Side-chain swaps in a nanobody against a YdeI/OmpD-associated family protein

Target, a bacterial YdeI/OmpD-associated family protein: MTTSAPSSENLKRALQPMPADIGRLLKERHLERAYEMRPAYQRNDYLGWIARAKRADTRQKRIDQMLDELARGDAYMKMEYNGPRE

Starting nanobody, numbered sequentially along its chain: EVQLVESGGGLVQAGGSLRLFCAASGFTVDDYSIAWLRQAPGKRREWVATIFDDDFIMYADSVKDRFTISRDNAKNTVSLQMNSLKPEDTAIYFCARGDPGGMGLGPSDYKYWGQGTQVTVSS

In silico complex, binder last:
């Protein structure tokens, strides 16, 4: 059963585009649904946070953190997350 | 040696304002994420705001639009402007330093902490 991603119309800041490498990693790790079930602010903040990294190694660490948290389902930026997961 | 020292706390009436300062030594504030967290009596330490080393800023929902975090690289300080204060903002406020590249928002992500500064908001 497929559920719709939460709408982005409640965001107060600019939408962050999905970079091609992050999109590929979400597919490769089977995390697309986990990502889409996150609240819109979390999705946008993850992408903004990753995009602002000054160094490539920092960018990769931020990507890895997001992917790990999506896979576990219980965290958002190292804070507890108890909302919808899949 | 890495040190963080908070100042600017005090007693203020509801609706008032305070500005907290976090003075850093042993590192440059623009190279790390710096966060404010707070602990009210009987509660767990709660995240308030973070300014990342790339100047991305995040706030907890409970303080959004009332609090402003900023960095002064010349003075090597981070500040927290707190407006429209409420009694539920009463807490010890800590500044903390995160690591580059491994950054989260929760208390377990920070190795270095200041001693805290008390903010008391009376009704």
């Amino acid at each position: 059963m497929t559920t719709s991603a939460p709408s982005s119309e409640n965001l107060k800041r600019a939408l962050q585009p999905m970079p091609a490498d992050i999109g590929r990693l979400l597919k490769e790790r089977h995390l697309e649904r986990a990502y889409e079930m996150r609240p819109a602010y979390q999705r946008n903040d993850y992408l903004g946070w990753i995009a602002r990294a000054k160094r490539a190694d920092t960018r990769q660490k931020r990507i890895d953190q997001m992917l790990d948290e999506l896979a576990r389902g219980d965290a958002y930026m190292k804070m507890e997350y108890n909302g919808p997961r899949e | 040696e890495v040190q963080l020292v908070e100042s600017g706390g005090g007693l203020v009436q509801a609706g008032g304002s305070l500005r907290l300062f976090c003075a850093a030594s042993g590192f440059t504030v623009d190279d790390y994420s710096i966060a404010w967290l707070r602990q009210a009596p009987g509660k767990r330490r709660e995240w308030v705001a973070t300014i990342f080393d790339d100047d991305f800023i995040m706030y907890a929902d409970s303080v959004k639009d009332r609090f402003t975090i900023s960095r002064d690289n010349a003075k090597n300080t981070v500040s927290l402007q707190m407006n429209s204060l409420k009694p539920e903002d009463t807490a010890i406020y800590f500044c903390a330093r995160g690591d580059p590249g491994g950054m989260g928002l929760g208390p377990s992500d920070y190795k270095y902490w200041g001693q805290g500064t008390q903010v008391t908001v009376s009704s």

All structures and outcomes here are computed predictions, unverified by measurement.

1. Q: Is predicted binding to the target worse or better with Leu105→Phe? A: Worse. In the binder's CDR3 loop, Leu105 rests against target Met77 and Met79, and its backbone hydrogen-bonds to that of Met77. With phenylalanine, the binder cannot be placed reliably, perhaps because a rigid ring fits poorly against these methionines. The starting design remains the template, the best design so far.

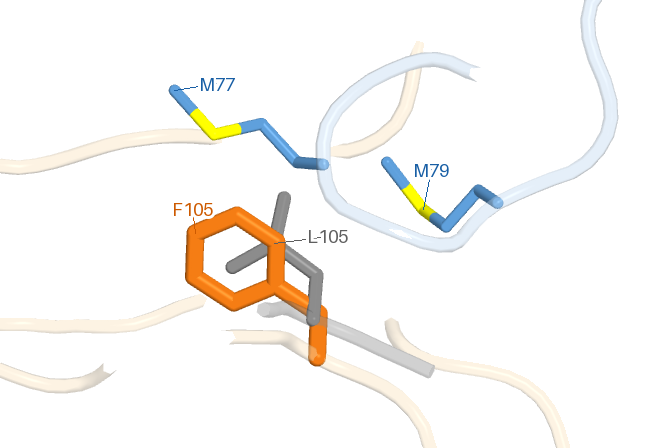
Leu105→Phe beside target Met77 and Met79, with the old side chain gray, the new one orange and target residues blue. Each close-up shows one of several predicted models, with close polar atoms joined by dashes; the text follows the consensus of the predictions, so the two can differ.

2. Q: How is Leu105→Tyr expected to alter the way the binder recognises the target? A: Recognition worsens. Leucine's fit against target Met77 and Met79 again gives way to an uncertain arrangement. Adding a hydroxyl does not rescue the ring, which suggests a problem of size or shape. The template keeps leucine.

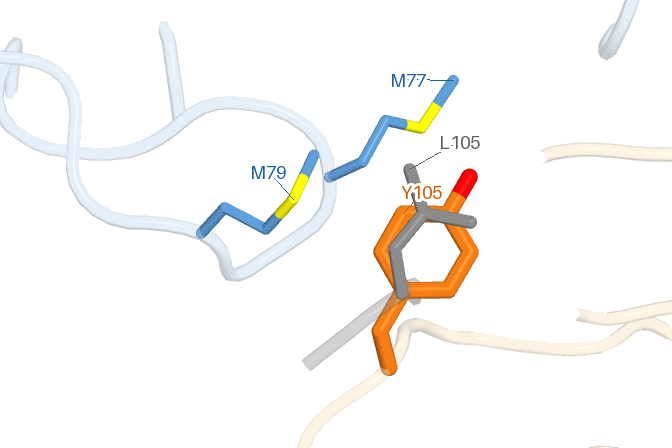
Leu105→Tyr beside target Met77 and Met79.

3. Q: Is modelled binding preserved in the Phe52→Trp/Pro100→Ile variant? A: Yes, essentially preserved. Binder Phe52, in CDR2, lies against target Trp49; tryptophan keeps that contact and also reaches target Met77. CDR3 position 100 makes no consistent contact with either side chain. The added packing brings the pair no evident benefit, and neither swap is kept.

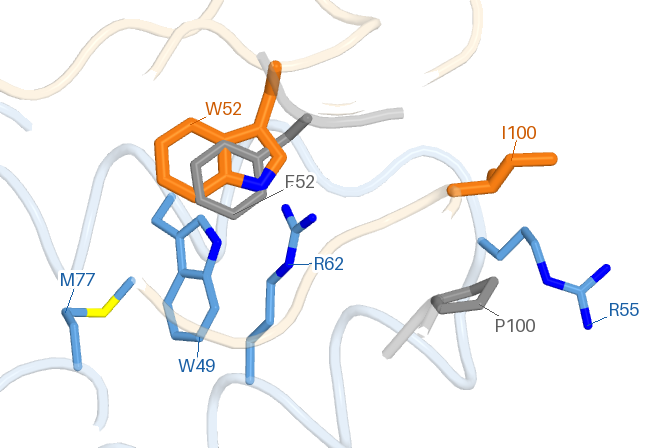
Phe52→Trp/Pro100→Ile with target Trp49, Arg55, Arg62 and Met77.

4. Q: Should I expect Leu105→Trp/Asp109→Trp to leave binding intact, or change it? A: Change it, for the worse. These CDR3 swaps replace both the leucine beside the target methionines and the aspartate that forms a salt bridge with target Lys78. No dependable complex emerges. Extra bulk or lost charge could be responsible, and the template stands.

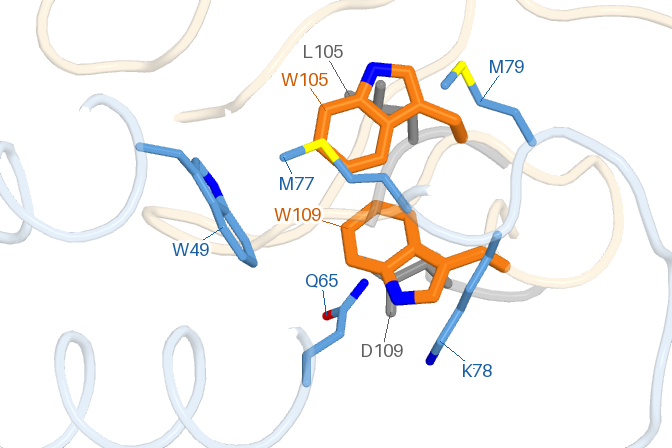
Leu105→Trp/Asp109→Trp with target Trp49, Gln65, Met77, Lys78 and Met79.

5. Q: Is the Asp30→Glu/Met58→Lys variant predicted to bind more strongly? A: No, it appears to bind more weakly. CDR1 Asp30 only grazes target Lys54, whereas CDR2 Met58 sits against target Asp45 and Met77. The variant's placement is uncertain. Burying a charge at 58 may be costly even near an aspartate, but that swap is not tested alone. Both are dropped.

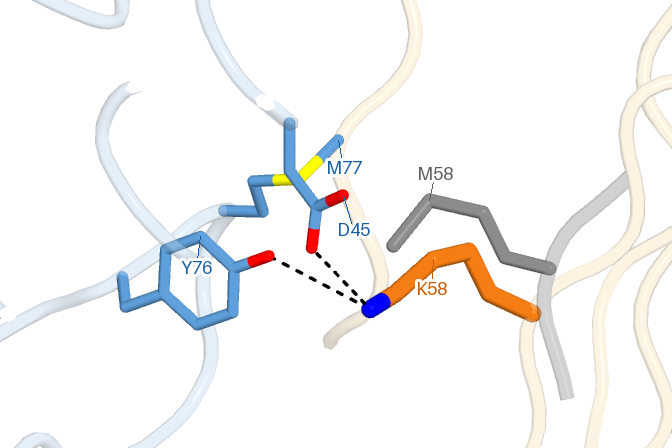
Met58→Lys with target Asp45, Tyr76 and Met77.

6. Q: Does Ile57→Tyr/Gly104→Tyr impair predicted binding? A: Yes, it is impaired. CDR2 Ile57 has no lasting target contact, and CDR3 Gly104 just brushes target Met77 and Lys78. The variant has no well-defined position on the target. Glycine permits tight turns in little space, which the loop may need, though either swap could contribute. The template is unchanged.

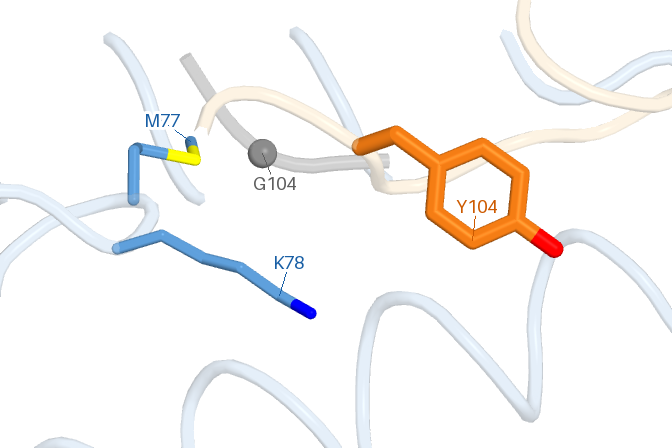
Gly104→Tyr beside target Met77 and Lys78.

7. Q: Is computed binding worse or better with Phe56→Tyr/Asp109→Glu? A: Far better. CDR2 Phe56 lies on the target's helical residues Gly48, Trp49 and Arg52. Tyrosine retains this packing, extends it to target Asp45 and hydrogen-bonds to that residue. Binder Glu109 keeps the salt bridge to target Lys78, though not the packing. Elsewhere, binder Met58 gains contact with target Trp49, while binder Asp53 loses its salt bridge to target Arg62. The new hydroxyl plausibly explains the gain, but the swaps are not separated. Both enter the template.

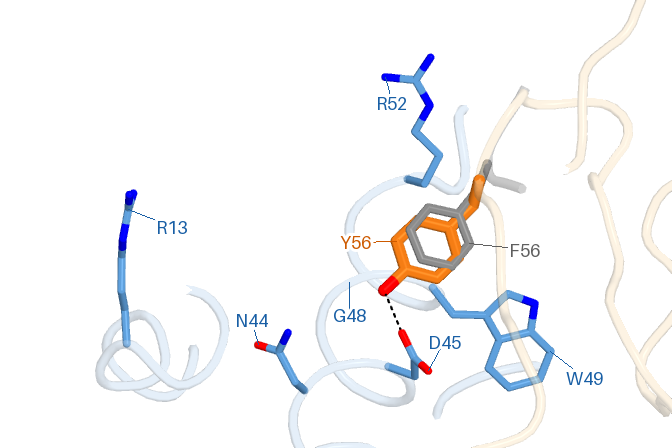
Phe56→Tyr with target Asp45, Gly48, Trp49 and Arg52.

8. Q: How does Asp55→Gly alter predicted recognition of the target? A: Recognition improves. CDR2 Asp55 forms a salt bridge with target Arg52, which glycine hardly reaches. The contacts do not explain the gain, although glycine might let the loop adopt a more relaxed turn. Gly55 joins the template.

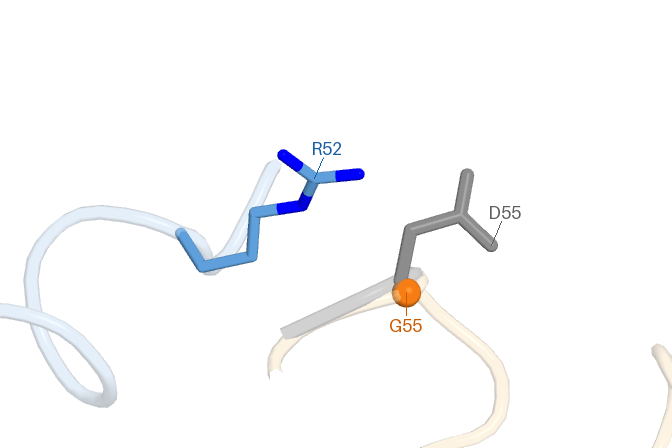
Asp55→Gly beside target Arg52.

9. Q: Is predicted binding preserved in the Phe52→Val/Gly104→Pro variant? A: No, it is greatly reduced. Valine removes the ring that meets target Trp49, while proline constrains the binder's backbone near target Met77 and Lys78. Either could be harmful, and without a trustworthy structure the cause stays open. Neither is carried forward.

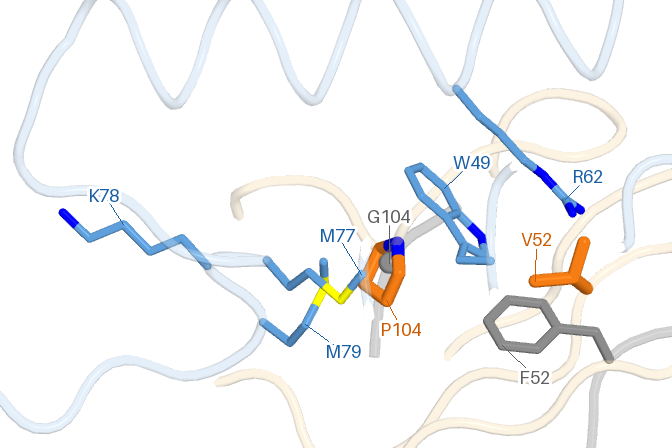
Phe52→Val/Gly104→Pro with target Trp49, Arg62, Met77, Lys78 and Met79.

10. Q: Should I expect Asp54→Asn to leave binding intact, or change it? A: Change it, much for the worse. CDR2 Asp54 forms a salt bridge with target Arg62, and contacts target Arg52 through packing and a backbone hydrogen bond. Asparagine still touches Arg52 and bonds to its backbone, but the salt bridge disappears. New contacts from binder Asp53 to target Lys54 and binder Gly102 to target Arg62 do not compensate. Since the side chains are similar in size, charge probably matters here. The template keeps Asp54.

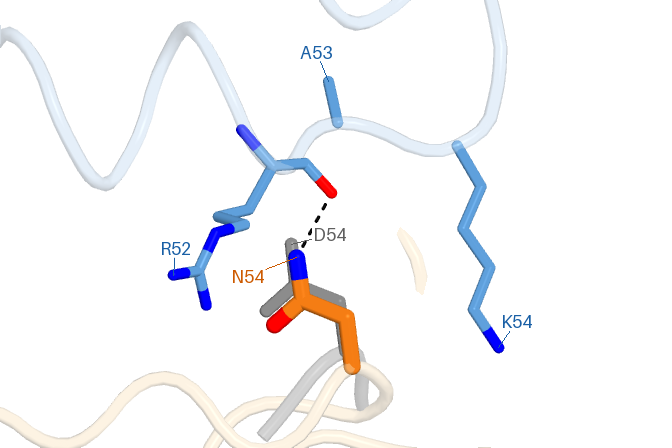
Asp54→Asn with target Arg52, Ala53 and Lys54, the old binder superimposed on the new pose.

11. Q: Is the Gly55→Trp/Leu105→Trp variant predicted to bind more strongly? A: No, it appears to bind far more weakly. Large rings replace the glycine near target Arg52 and the leucine against target Met77 and Met79, leaving the complex poorly defined. This fits the earlier trouble with rings at 105, though Trp55 may add to it. The template stands.

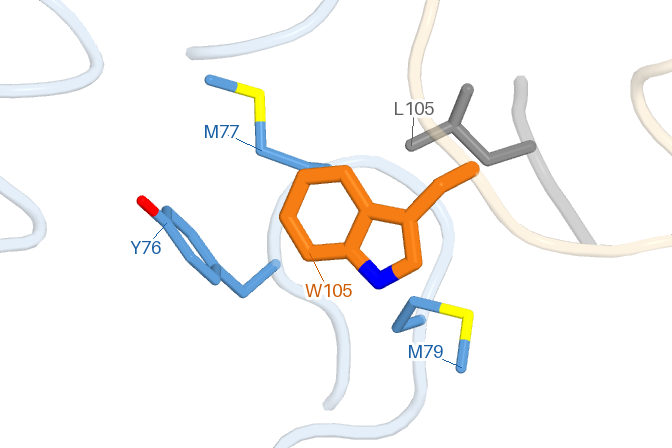
Leu105→Trp beside target Tyr76, Met77 and Met79.

12. Q: Does Tyr56→Trp/Gly104→Phe impair modelled binding? A: Yes, severely. Binder Tyr56 lies along the target helix and hydrogen-bonds to its Asp45; tryptophan is bulkier and lacks the hydroxyl. Phenylalanine at 104 may also crowd target Met77 and Lys78. The new contacts cannot be assigned reliably, and both swaps are discarded.

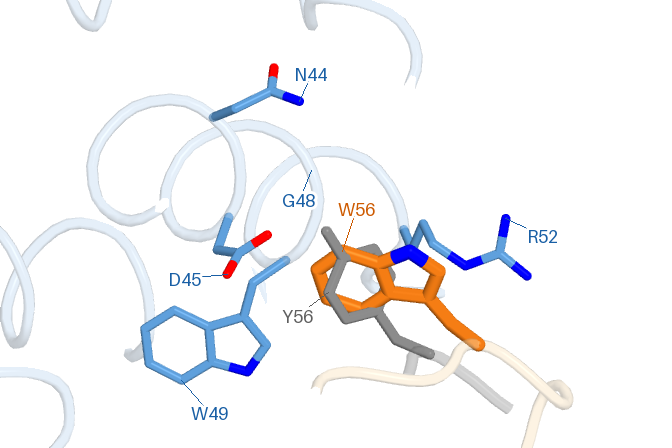
Tyr56→Trp with target Asn44, Asp45, Gly48, Trp49 and Arg52.

13. Q: Is predicted binding worse or better with Met58→Tyr? A: Far worse. Binder Met58 nestles against target Asp45, Trp49 and Met77. Tyrosine keeps only Asp45 of these and hydrogen-bonds to target Arg52, and the binder shifts. Its Asp54 trades its former contacts, including the bridge to target Arg62, for a salt bridge with Arg52, while the backbones of binder Gly101 and Gly102 bond to Arg62. Flexible methionine seems to fit where a ring cannot, and it stays in the template.

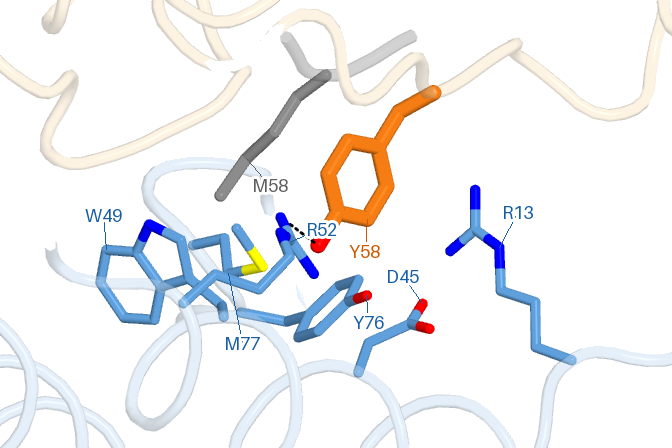
Met58→Tyr with target Asp45, Trp49, Arg52 and Met77.

14. Q: How is Ile34→Met/Met103→Ser expected to alter recognition? A: Recognition improves. In the template, CDR3 Met103 touches target Trp49, Lys61, Arg62 and Gln65. Serine keeps the Trp49 contact and a backbone hydrogen bond to Gln65, exchanging the other packing for hydrogen bonds to target Gln65 and Lys78. A small hydroxyl group may suit these polar neighbours. CDR1 position 34 makes no stable contact before or after, but could act indirectly. Both swaps enter the template.

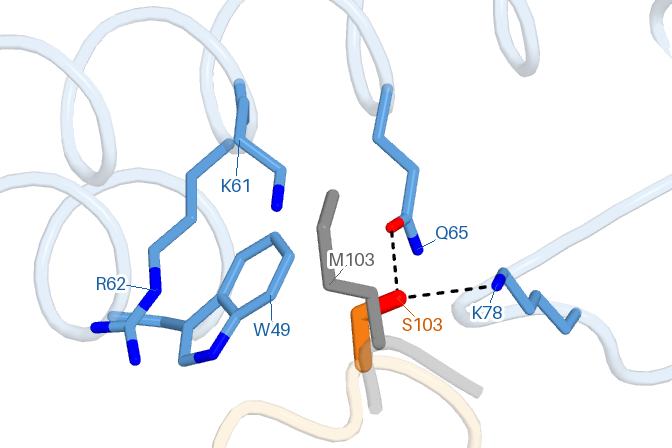
Met103→Ser with target Trp49, Lys61, Arg62, Gln65 and Lys78.

15. Q: Is computed binding preserved in the Leu105→Ile/Gly106→Leu variant? A: No, it falls sharply. Isoleucine branches closer to the backbone than leucine, which might disturb the packing and backbone bond to target Met77. Leucine at 106 adds bulk where glycine only skims target Met79. No convincing arrangement emerges to distinguish these causes, and the template is retained.

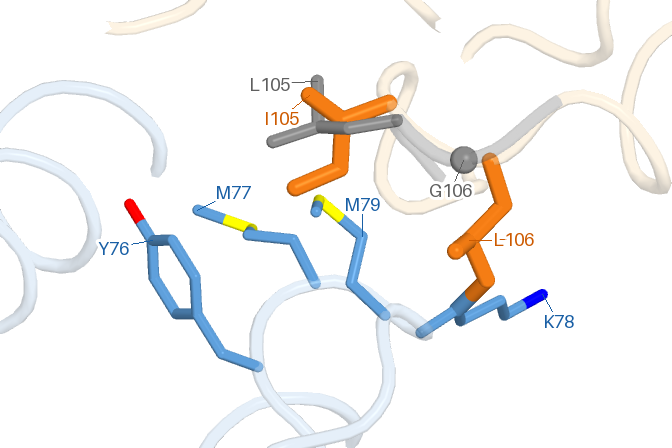
Leu105→Ile/Gly106→Leu with target Tyr76, Met77, Lys78 and Met79.

16. Q: Should I expect Phe52→Arg to leave binding intact, or change it? A: Change it, greatly for the worse. The binder loses its ring against target Trp49 and can no longer be positioned with confidence. Since tryptophan is tolerated in step 3, this site seems to prefer an aromatic surface to a long, charged chain. Phe52 stays.

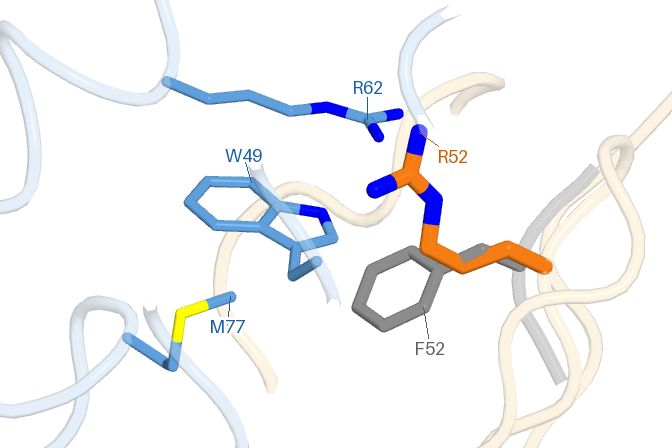
Phe52→Arg with target Trp49, Arg62 and Met77, the variant superimposed on the earlier design's pose.

17. Q: Is the Met58→His/Leu105→Ile variant predicted to bind more strongly? A: No, it appears to bind much more weakly. Both original residues touch target Met77, so a polar ring at 58 and altered branching at 105 may disrupt the same nonpolar patch. The variant's geometry is too uncertain to confirm this, and neither swap is adopted.

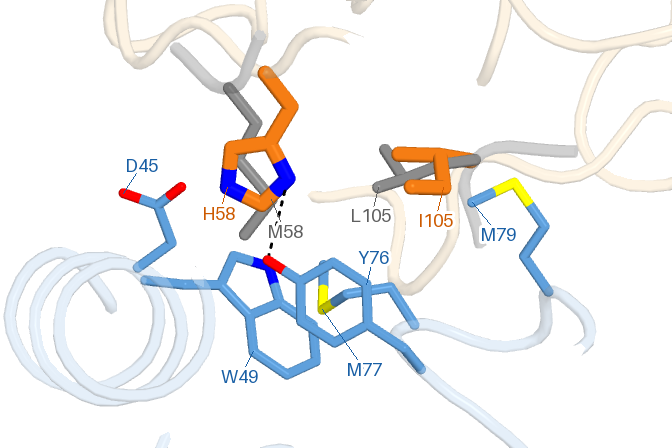
Met58→His/Leu105→Ile with target Asp45, Trp49, Tyr76, Met77 and Met79.

18. Q: Does Tyr56→Lys/Ser103→Asn impair predicted binding? A: Yes, greatly. Lysine forms a salt bridge with target Asp45 and still touches target Gly48 and Arg52, but loses tyrosine's packing against target Asp45 and Trp49. Asparagine retains serine's contacts and adds packing against target Gln65, while binder Asp54 gains a salt bridge to target Arg52. Losing the ring is the likelier cause, though it is not isolated. The template stands.

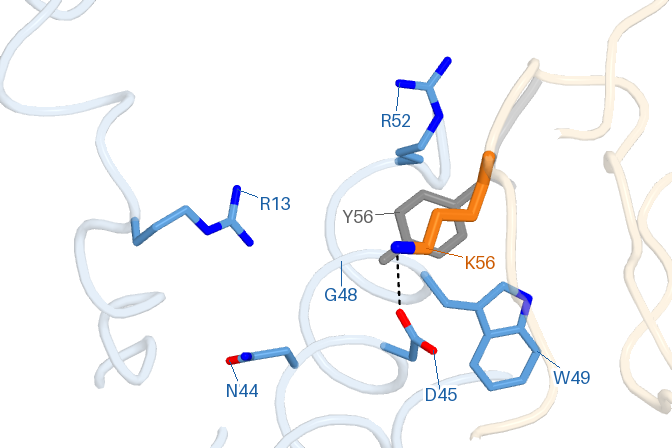
Tyr56→Lys with target Asp45, Gly48, Trp49 and Arg52.

The best design is the template from step 14, carrying Ile34→Met/Asp55→Gly/Phe56→Tyr/Met103→Ser/Asp109→Glu. It is predicted to bind far better than the start, and its interface is modelled with confidence.

Final sequence: EVQLVESGGGLVQAGGSLRLFCAASGFTVDDYSMAWLRQAPGKRREWVATIFDDGYIMYADSVKDRFTISRDNAKNTVSLQMNSLKPEDTAIYFCARGDPGGSGLGPSEYKYWGQGTQVTVSS

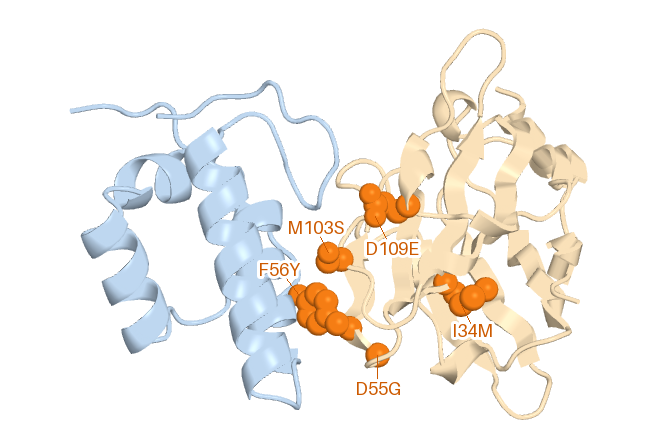
The final complex, with the target pale blue, the binder pale orange and side chains that differ from the start as orange spheres.

The predictions favor a binder whose CDR2 packs around target Trp49, with an aromatic ring at 52, flexible methionine at 58 and a tyrosine at 56 that also hydrogen-bonds to target Asp45. They favor a negative charge at 54, facing target Arg62, and glycine over aspartate at 55.

In CDR3, they favor leucine at 105 against target Met77 and Met79, with framework Trp47 also meeting Met79. Serine at 103, bonding to target Gln65 and Lys78, and glutamate at 109, resting against Lys78, belong to the best design, although each arrives with another swap, as does Tyr56.

The clearest things to avoid are rings at binder position 105, arginine at 52, tyrosine at 58 and loss of charge at 54. Replacing Gly104 or Gly106 also looks risky, on evidence from paired swaps only. Overall, the predictions favor adding polar contacts while preserving the packing around target Trp49 and Met77.